A lysine on a strand near the C-terminus marks this site on the crossover junction endodeoxyribonuclease RusA, from an unclassified Caudoviricetes virus. Beside it lie an N-terminal strand, a glycine-rich loop and a largely charged helix. The binder is a nanobody, numbered sequentially rather than by an antibody scheme. All structures and binding outcomes here are computed predictions, not laboratory measurements.

Target: MKTYEFTLPWPPTSNHFHQPVVMRKGRKVYARNVTSKDVKKYQKEVKRIMDELGLSGEMISQDVVVSITMHPKTNHKFDRSNFLKAYEDALVKCGFFEDDHWIDYGYIRKGEKVAGGKLVIKVEVK

Starting nanobody: QVQLQESGGGLVQAGGSLRLSCAASGTTLIARLVGWYRQAPGKEREFVATIFGDISIDYADSVKGRFTISRDNAKNTVYLQMNSLKPEDTAVYYCAVDNPLSPRFGYWGQGTQVTVSS

Here is the predicted structure of the unmutated complex.
Amino acid sequence: MKTYEFTLPWPPTSNHFHQPVVMRKGRKVYARNVTSKDVKKYQKEVKRIMDELGLSGEMISQDVVVSITMHPKTNHKFDRSNFLKAYEDALVKCGFFEDDHWIDYGYIRKGEKVAGGKLVIKVEVK
Amino acid sequence: QVQLQESGGGLVQAGGSLRLSCAASGTTLIARLVGWYRQAPGKEREFVATIFGDISIDYADSVKGRFTISRDNAKNTVYLQMNSLKPEDTAVYYCAVDNPLSPRFGYWGQGTQVTVSS
């Protein structure tokens, strides 16, 4: 069984992505959306990191168990589904995973706040 | 083993500028969360700025707009450009690099003194 452990930057997060809401005091409240530009920047930076770690191009195609400790910079709520998609897509894009078809999750937990935020990722190949 | 060396501290007049450097050996900073912290006499060490890649940069509210963190990957060095310095910025400034097994930074430099006179 092969195990990888590495740290990634906090992925781009969406605020609530909602249709415009009529504000009671005459102001609209707009949810800030995660743009494709933000995602592309994240993917480029993840590739740069994984290249430095020598892990780009592993092309893992076996089933894996992924465990994540999330260290946010704030206690603000965030969208976990977009969060997981962003890092998964980045690891596929850099060639660490061949695809994300069979990613089982071991644990996904919130760790202590860390200035700047980070993800600690452990990958176990079955 | 990871080693960090800060440099660029000194005495400067209020309103002036300094650029701190953190050079690393034993690790490559591009793949690490790197931060600047500071500690004034009799106070707890406080967060100043972090960088993790080009996309994950954060600042303490007290320094936003005045301080800029950056890196030079070829030199394996992280910088803190400090502009519009105030006497309250007087502190020992520390560079720190994360340890993936710790929720806090695992490696610290010796620190460099910054003194801002009025």

Each round modifies the reference, meaning the best design so far.

## Round 1: T28F, D54S, S102D

Together, T28F, D54S and S102D are expected to reduce affinity. In CDR1, Phe28 still lies against target Glu52 but lacks threonine's hydrogen bond. In CDR2, Ser54 trades a salt bridge with target Arg48 for another hydrogen bond to Glu45. In CDR3, Asp102 loses the backbone hydrogen bond to target Lys118. No single loss can be assigned the blame.

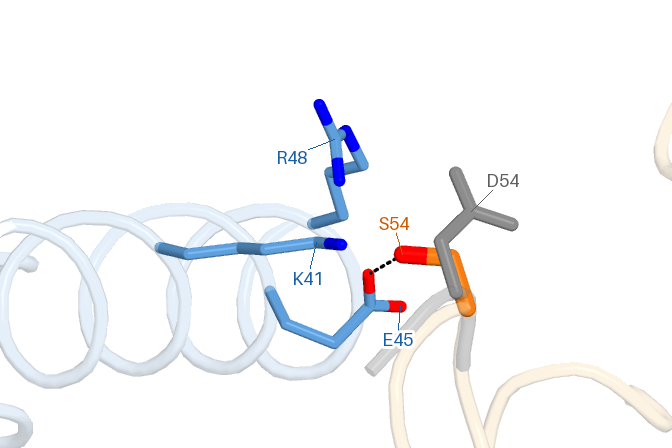
D54S is shown with the old side chain in gray, the new in orange, and target Lys41, Glu45 and Arg48 in blue. Only one of the repeated predictions is pictured each time, with dashes for its possible hydrogen bonds; the text follows the consensus of the predictions, so the two can differ.

## Round 2: T50K, I55A, S56T

With T50K, I55A and S56T in CDR2, the modelled interaction gets much weaker. In the reference, Thr50 meets target Ala115, Ile55 rests on the target helix, and Ser56 hydrogen-bonds to the backbone of target Gly116. The variant cannot be placed reliably, so its contacts are unknown.

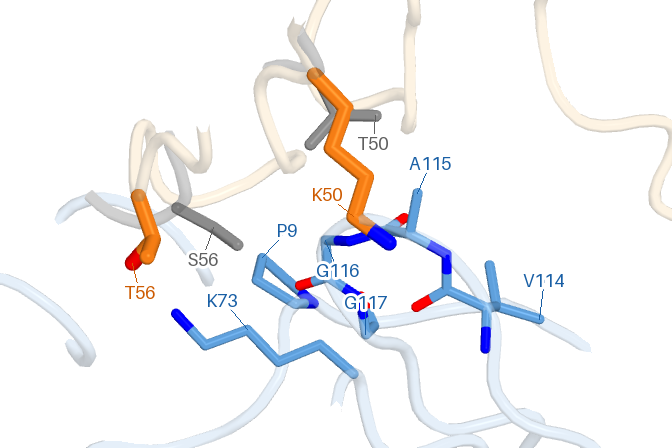
T50K and S56T are overlaid on the reference pose near target Ala115 and Gly116.

## Round 3: T50D, I55L, S102Y

The variant carrying T50D, I55L and S102Y is predicted to bind far more weakly. Again, no dependable binding mode emerges. Both this round and the previous one put a charge next to nonpolar target Ala115, a plausible cost that neither isolates.

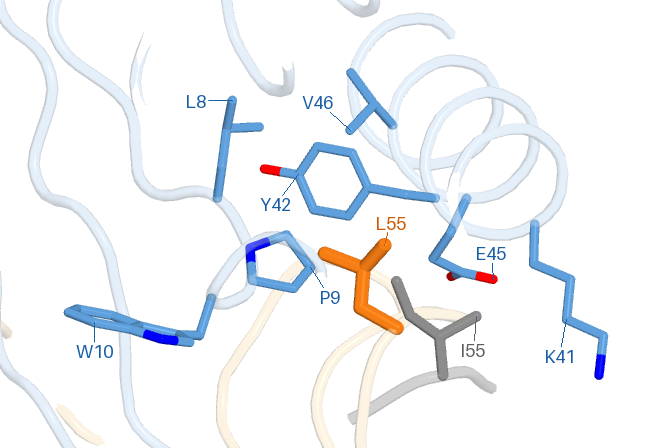
I55L is overlaid on the reference pose near target Pro9, Tyr42 and Glu45.

## Round 4: A31P, F52L, I55F

Combining A31P, F52L and I55F is expected to reduce affinity. Pro31 adds contact with target Glu52, but Leu52 no longer reaches target Thr7 or Lys118 as phenylalanine does. Phe55 exchanges target Tyr42 for Lys44. Despite some new contacts, binder Thr28 and Ser56 lose their original hydrogen bonds, and framework Arg71 loses its salt bridge to target Glu45, suggesting a shifted fit.

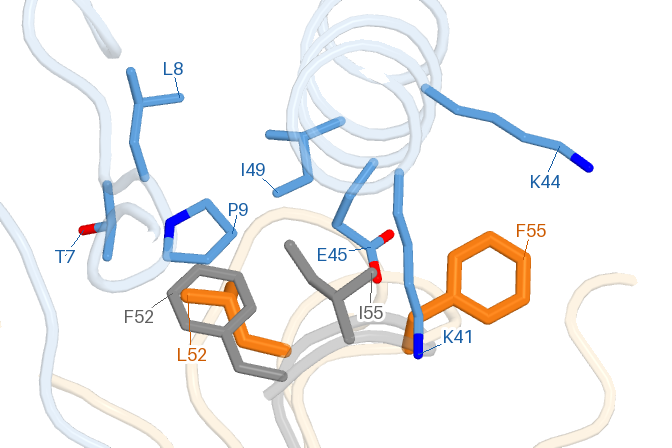
F52L and I55F appear with target Leu8, Pro9, Glu45 and Ile49.

## Round 5: I55V

I55V is expected to enhance affinity and becomes the reference. Valine keeps isoleucine's contacts with target Lys41, Tyr42 and Glu45 and adds Pro9, while binder Asp54 gains a backbone hydrogen bond to Lys41. One methylene shorter, the side chain may let CDR2 settle closer to the helix.

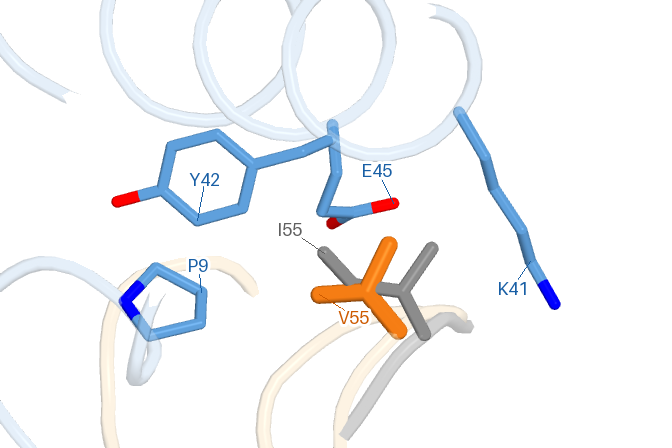
I55V is drawn among target Pro9, Lys41, Tyr42 and Glu45.

## Round 6: D54R

D54R makes the modelled interaction much weaker. Aspartate sits near the like-charged target Glu45 but pairs with Arg48; arginine replaces that pairing with a close approach of positive charges. Neighbouring Val55 also loses target Pro9, Lys41 and Tyr42, so repulsion and bulk may be displacing the loop.

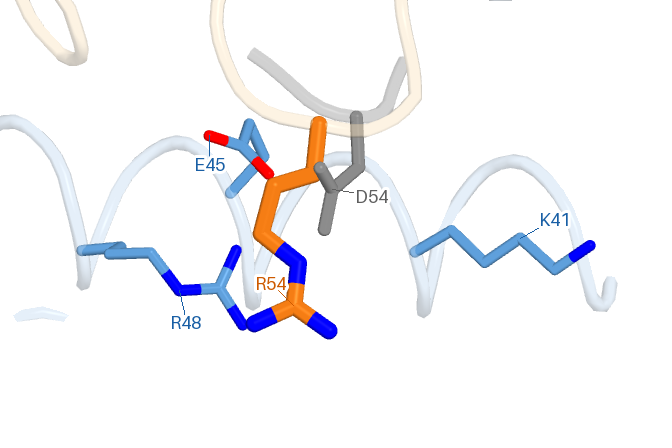
D54R is shown beside target Glu45 and Arg48.

## Round 7: T28N, I30L, S56E

With T28N, I30L and S56E, the nanobody is predicted to bind far more weakly. The original Thr28 and Ile30 engage target Glu52, and Ser56 bonds to target Gly116. Glutamate may be too long for that backbone contact, but the variant's placement is too uncertain to identify a cause.

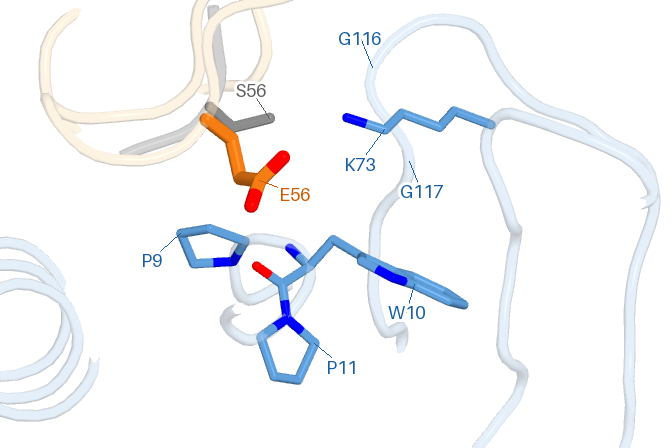
S56E is drawn near target Pro9, Lys73 and Gly116.

## Round 8: A31V

A31V strengthens the modelled interaction and is carried forward. Alanine touches only target Leu53, whereas valine also reaches Ile49 and Glu52. Binder Ile30 gains contact with Ile49, and binder Thr50 with target Gly116. The added methyl groups probably fill space over the helix's hydrophobic patch.

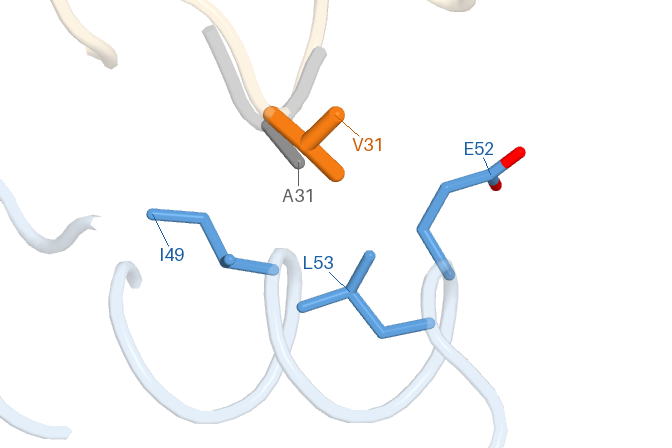
A31V appears with target Ile49, Glu52 and Leu53.

## Round 9: I30F

The I30F variant is predicted to bind more weakly. The ring retains target Arg48 and Glu52 but loses Ile49, and binder Thr50 parts from target Gly116. A flat aromatic group seems to fit this stretch of helix less closely than branched isoleucine.

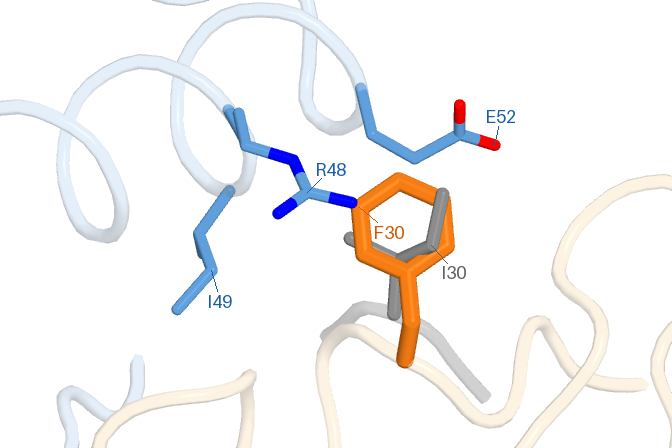
I30F is shown against target Arg48, Ile49 and Glu52.

## Round 10: F52S

F52S is expected to reduce affinity sharply. Binder Phe52 spans target Thr7, Leu8, Pro9, Ile49 and Lys118, linking the strands and helix. With a small, polar serine there, the model finds no convincing complex, which suggests that the ring is a central hydrophobic anchor.

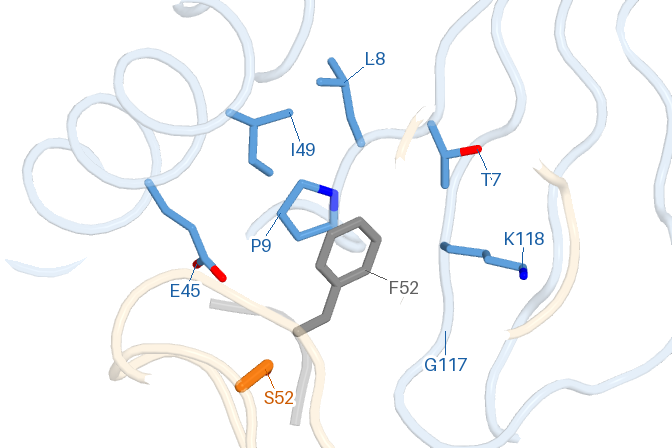
F52S is drawn with target Thr7, Leu8, Pro9, Ile49 and Lys118.

## Round 11: I30A

After I30A, the modelled interaction is much weaker. Alanine makes a backbone hydrogen bond to target Arg48 but gives up isoleucine's packing on Arg48, Ile49 and Glu52. Binder Thr28 also loses its hydrogen bond, and binder Asp54 its salt bridge. Isoleucine's bulk apparently supports the surrounding polar contacts too.

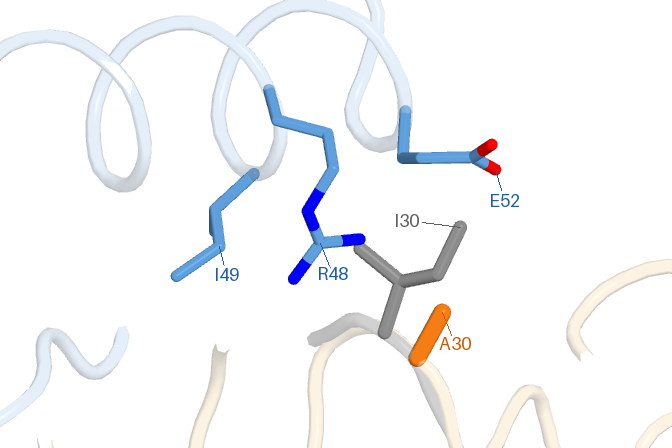
I30A appears beside target Arg48, Ile49 and Glu52.

## Round 12: T50F

T50F is predicted to make binding far weaker. Threonine lies against target Ala115 and Gly116, while the phenylalanine variant has no reliable docked position. There is probably little room against this loop, consistent with the earlier variants carrying lysine or aspartate here.

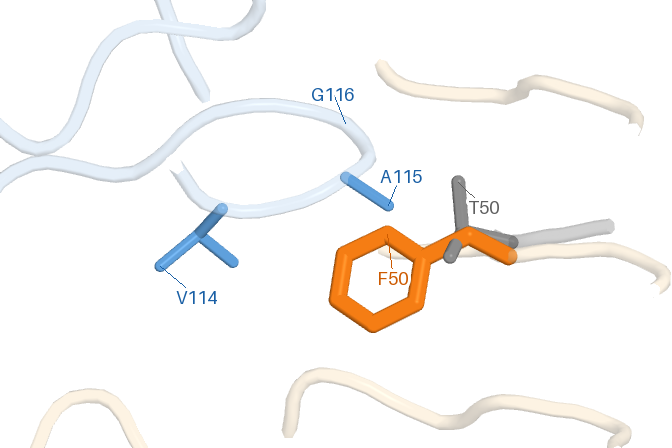
T50F is shown near target Val114, Ala115 and Gly116.

## Round 13: L33I

L33I in CDR1 is expected to reduce affinity. Both isomers touch target Lys118, so the direct contact does not explain the result. Elsewhere, binder Ile30 loses target Ile49 and binder Thr50 loses target Gly116, hinting that the altered branching moves nearby residues.

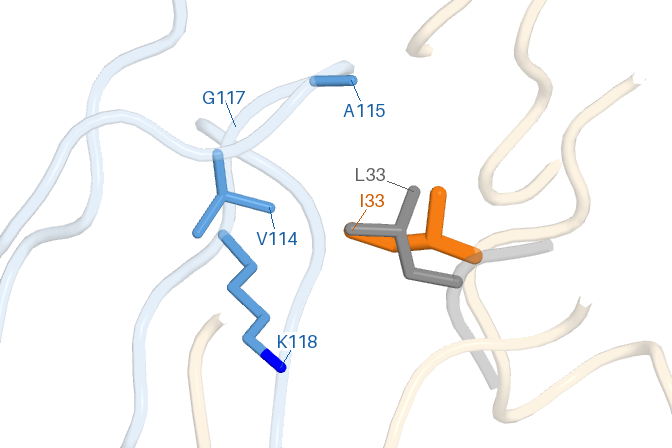
L33I is drawn with target Ala115 and Lys118.

## Round 14: D54L

With D54L, the design is predicted to bind more weakly. Leucine lies against target Glu45 and Arg48 but forfeits the salt bridge and the backbone hydrogen bond to Lys41. Binder Thr28, Ile30 and Val55 also lose contacts. A bulky hydrophobe appears ill-suited to this charged surface.

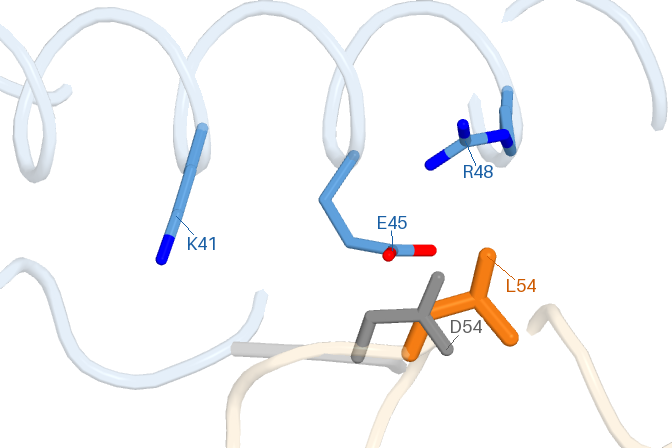
D54L appears with target Lys41, Glu45 and Arg48.

## Round 15: D54G, F105W, G106A

D54G, F105W and G106A together are expected to enhance affinity, and all enter the reference. Gly54 only grazes target Lys41 and Glu45, shedding both the Arg48 salt bridge and the like-charge clash with Glu45. In CDR3, Trp105 merely brushes target Ala115, as phenylalanine does, and position 106 remains without a lasting target contact.

Binder Pro100 gains a backbone hydrogen bond to target Thr7, while binder Ile30, Leu33 and Thr50 lose some packing. Relief of repulsion or a reshaped CDR3 could be responsible, but the substitutions are not tested separately.

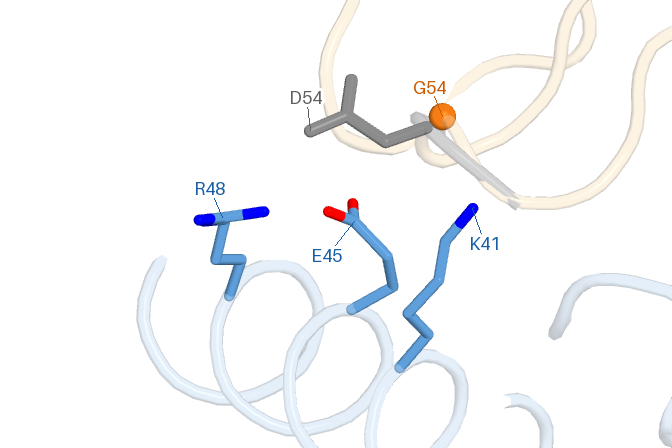
D54G is shown near target Lys41, Glu45 and Arg48.

## Round 16: R104G

R104G leaves predicted affinity essentially unchanged and is not kept. The CDR3 salt bridge to target Glu112 disappears, while binder Leu101 gains contact with target Val120. Either the bridge contributes little or the new packing offsets its loss.

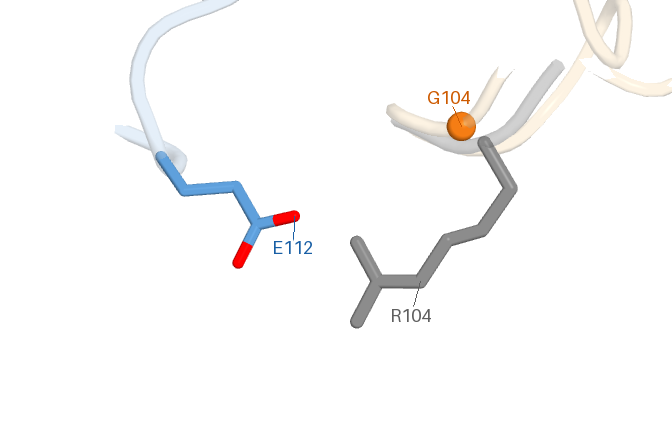
R104G is drawn beside target Glu112.

## The resulting design

The best design comes from round 15. It carries A31V, D54G, I55V, F105W and G106A, has a confidently modelled interface, and is predicted to bind far more tightly than the starting nanobody.

Final nanobody: QVQLQESGGGLVQAGGSLRLSCAASGTTLIVRLVGWYRQAPGKEREFVATIFGGVSIDYADSVKGRFTISRDNAKNTVYLQMNSLKPEDTAVYYCAVDNPLSPRWAYWGQGTQVTVSS

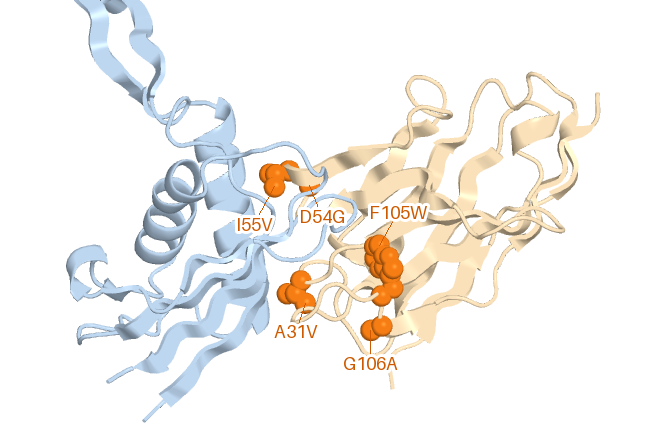
The final complex shows the target in pale blue, the binder in pale orange, and side chains that differ from the start as orange spheres.

## What the predictions favor

The predictions favor an aromatic anchor at binder position 52, between the target's strands and helix. Around it, they favor compact, branched hydrophobes: Ile30 and Val31 over target Ile49, and Val55 against target Pro9 and Tyr42. Position 50 appears to need a small side chain, and position 33 prefers leucine to isoleucine.

Polar contacts complete the modelled interface, although most are not tested individually. Binder Thr28 bonds to target Glu52, binder Ser56 to the backbone of target Gly116, and binder Arg71 to target Glu45. CDR3 engages target Lys118 through an Asp98 salt bridge and backbone hydrogen bonds from Asn99 and Ser102. Salt bridges from binder positions 54 and 104 appear dispensable, with glycine accepted at 54 alongside Trp105 and Ala106.

The predictions argue against bulk at binder position 50, arginine or leucine at 54, a small polar residue at 52, and either alanine or an aromatic ring at 30.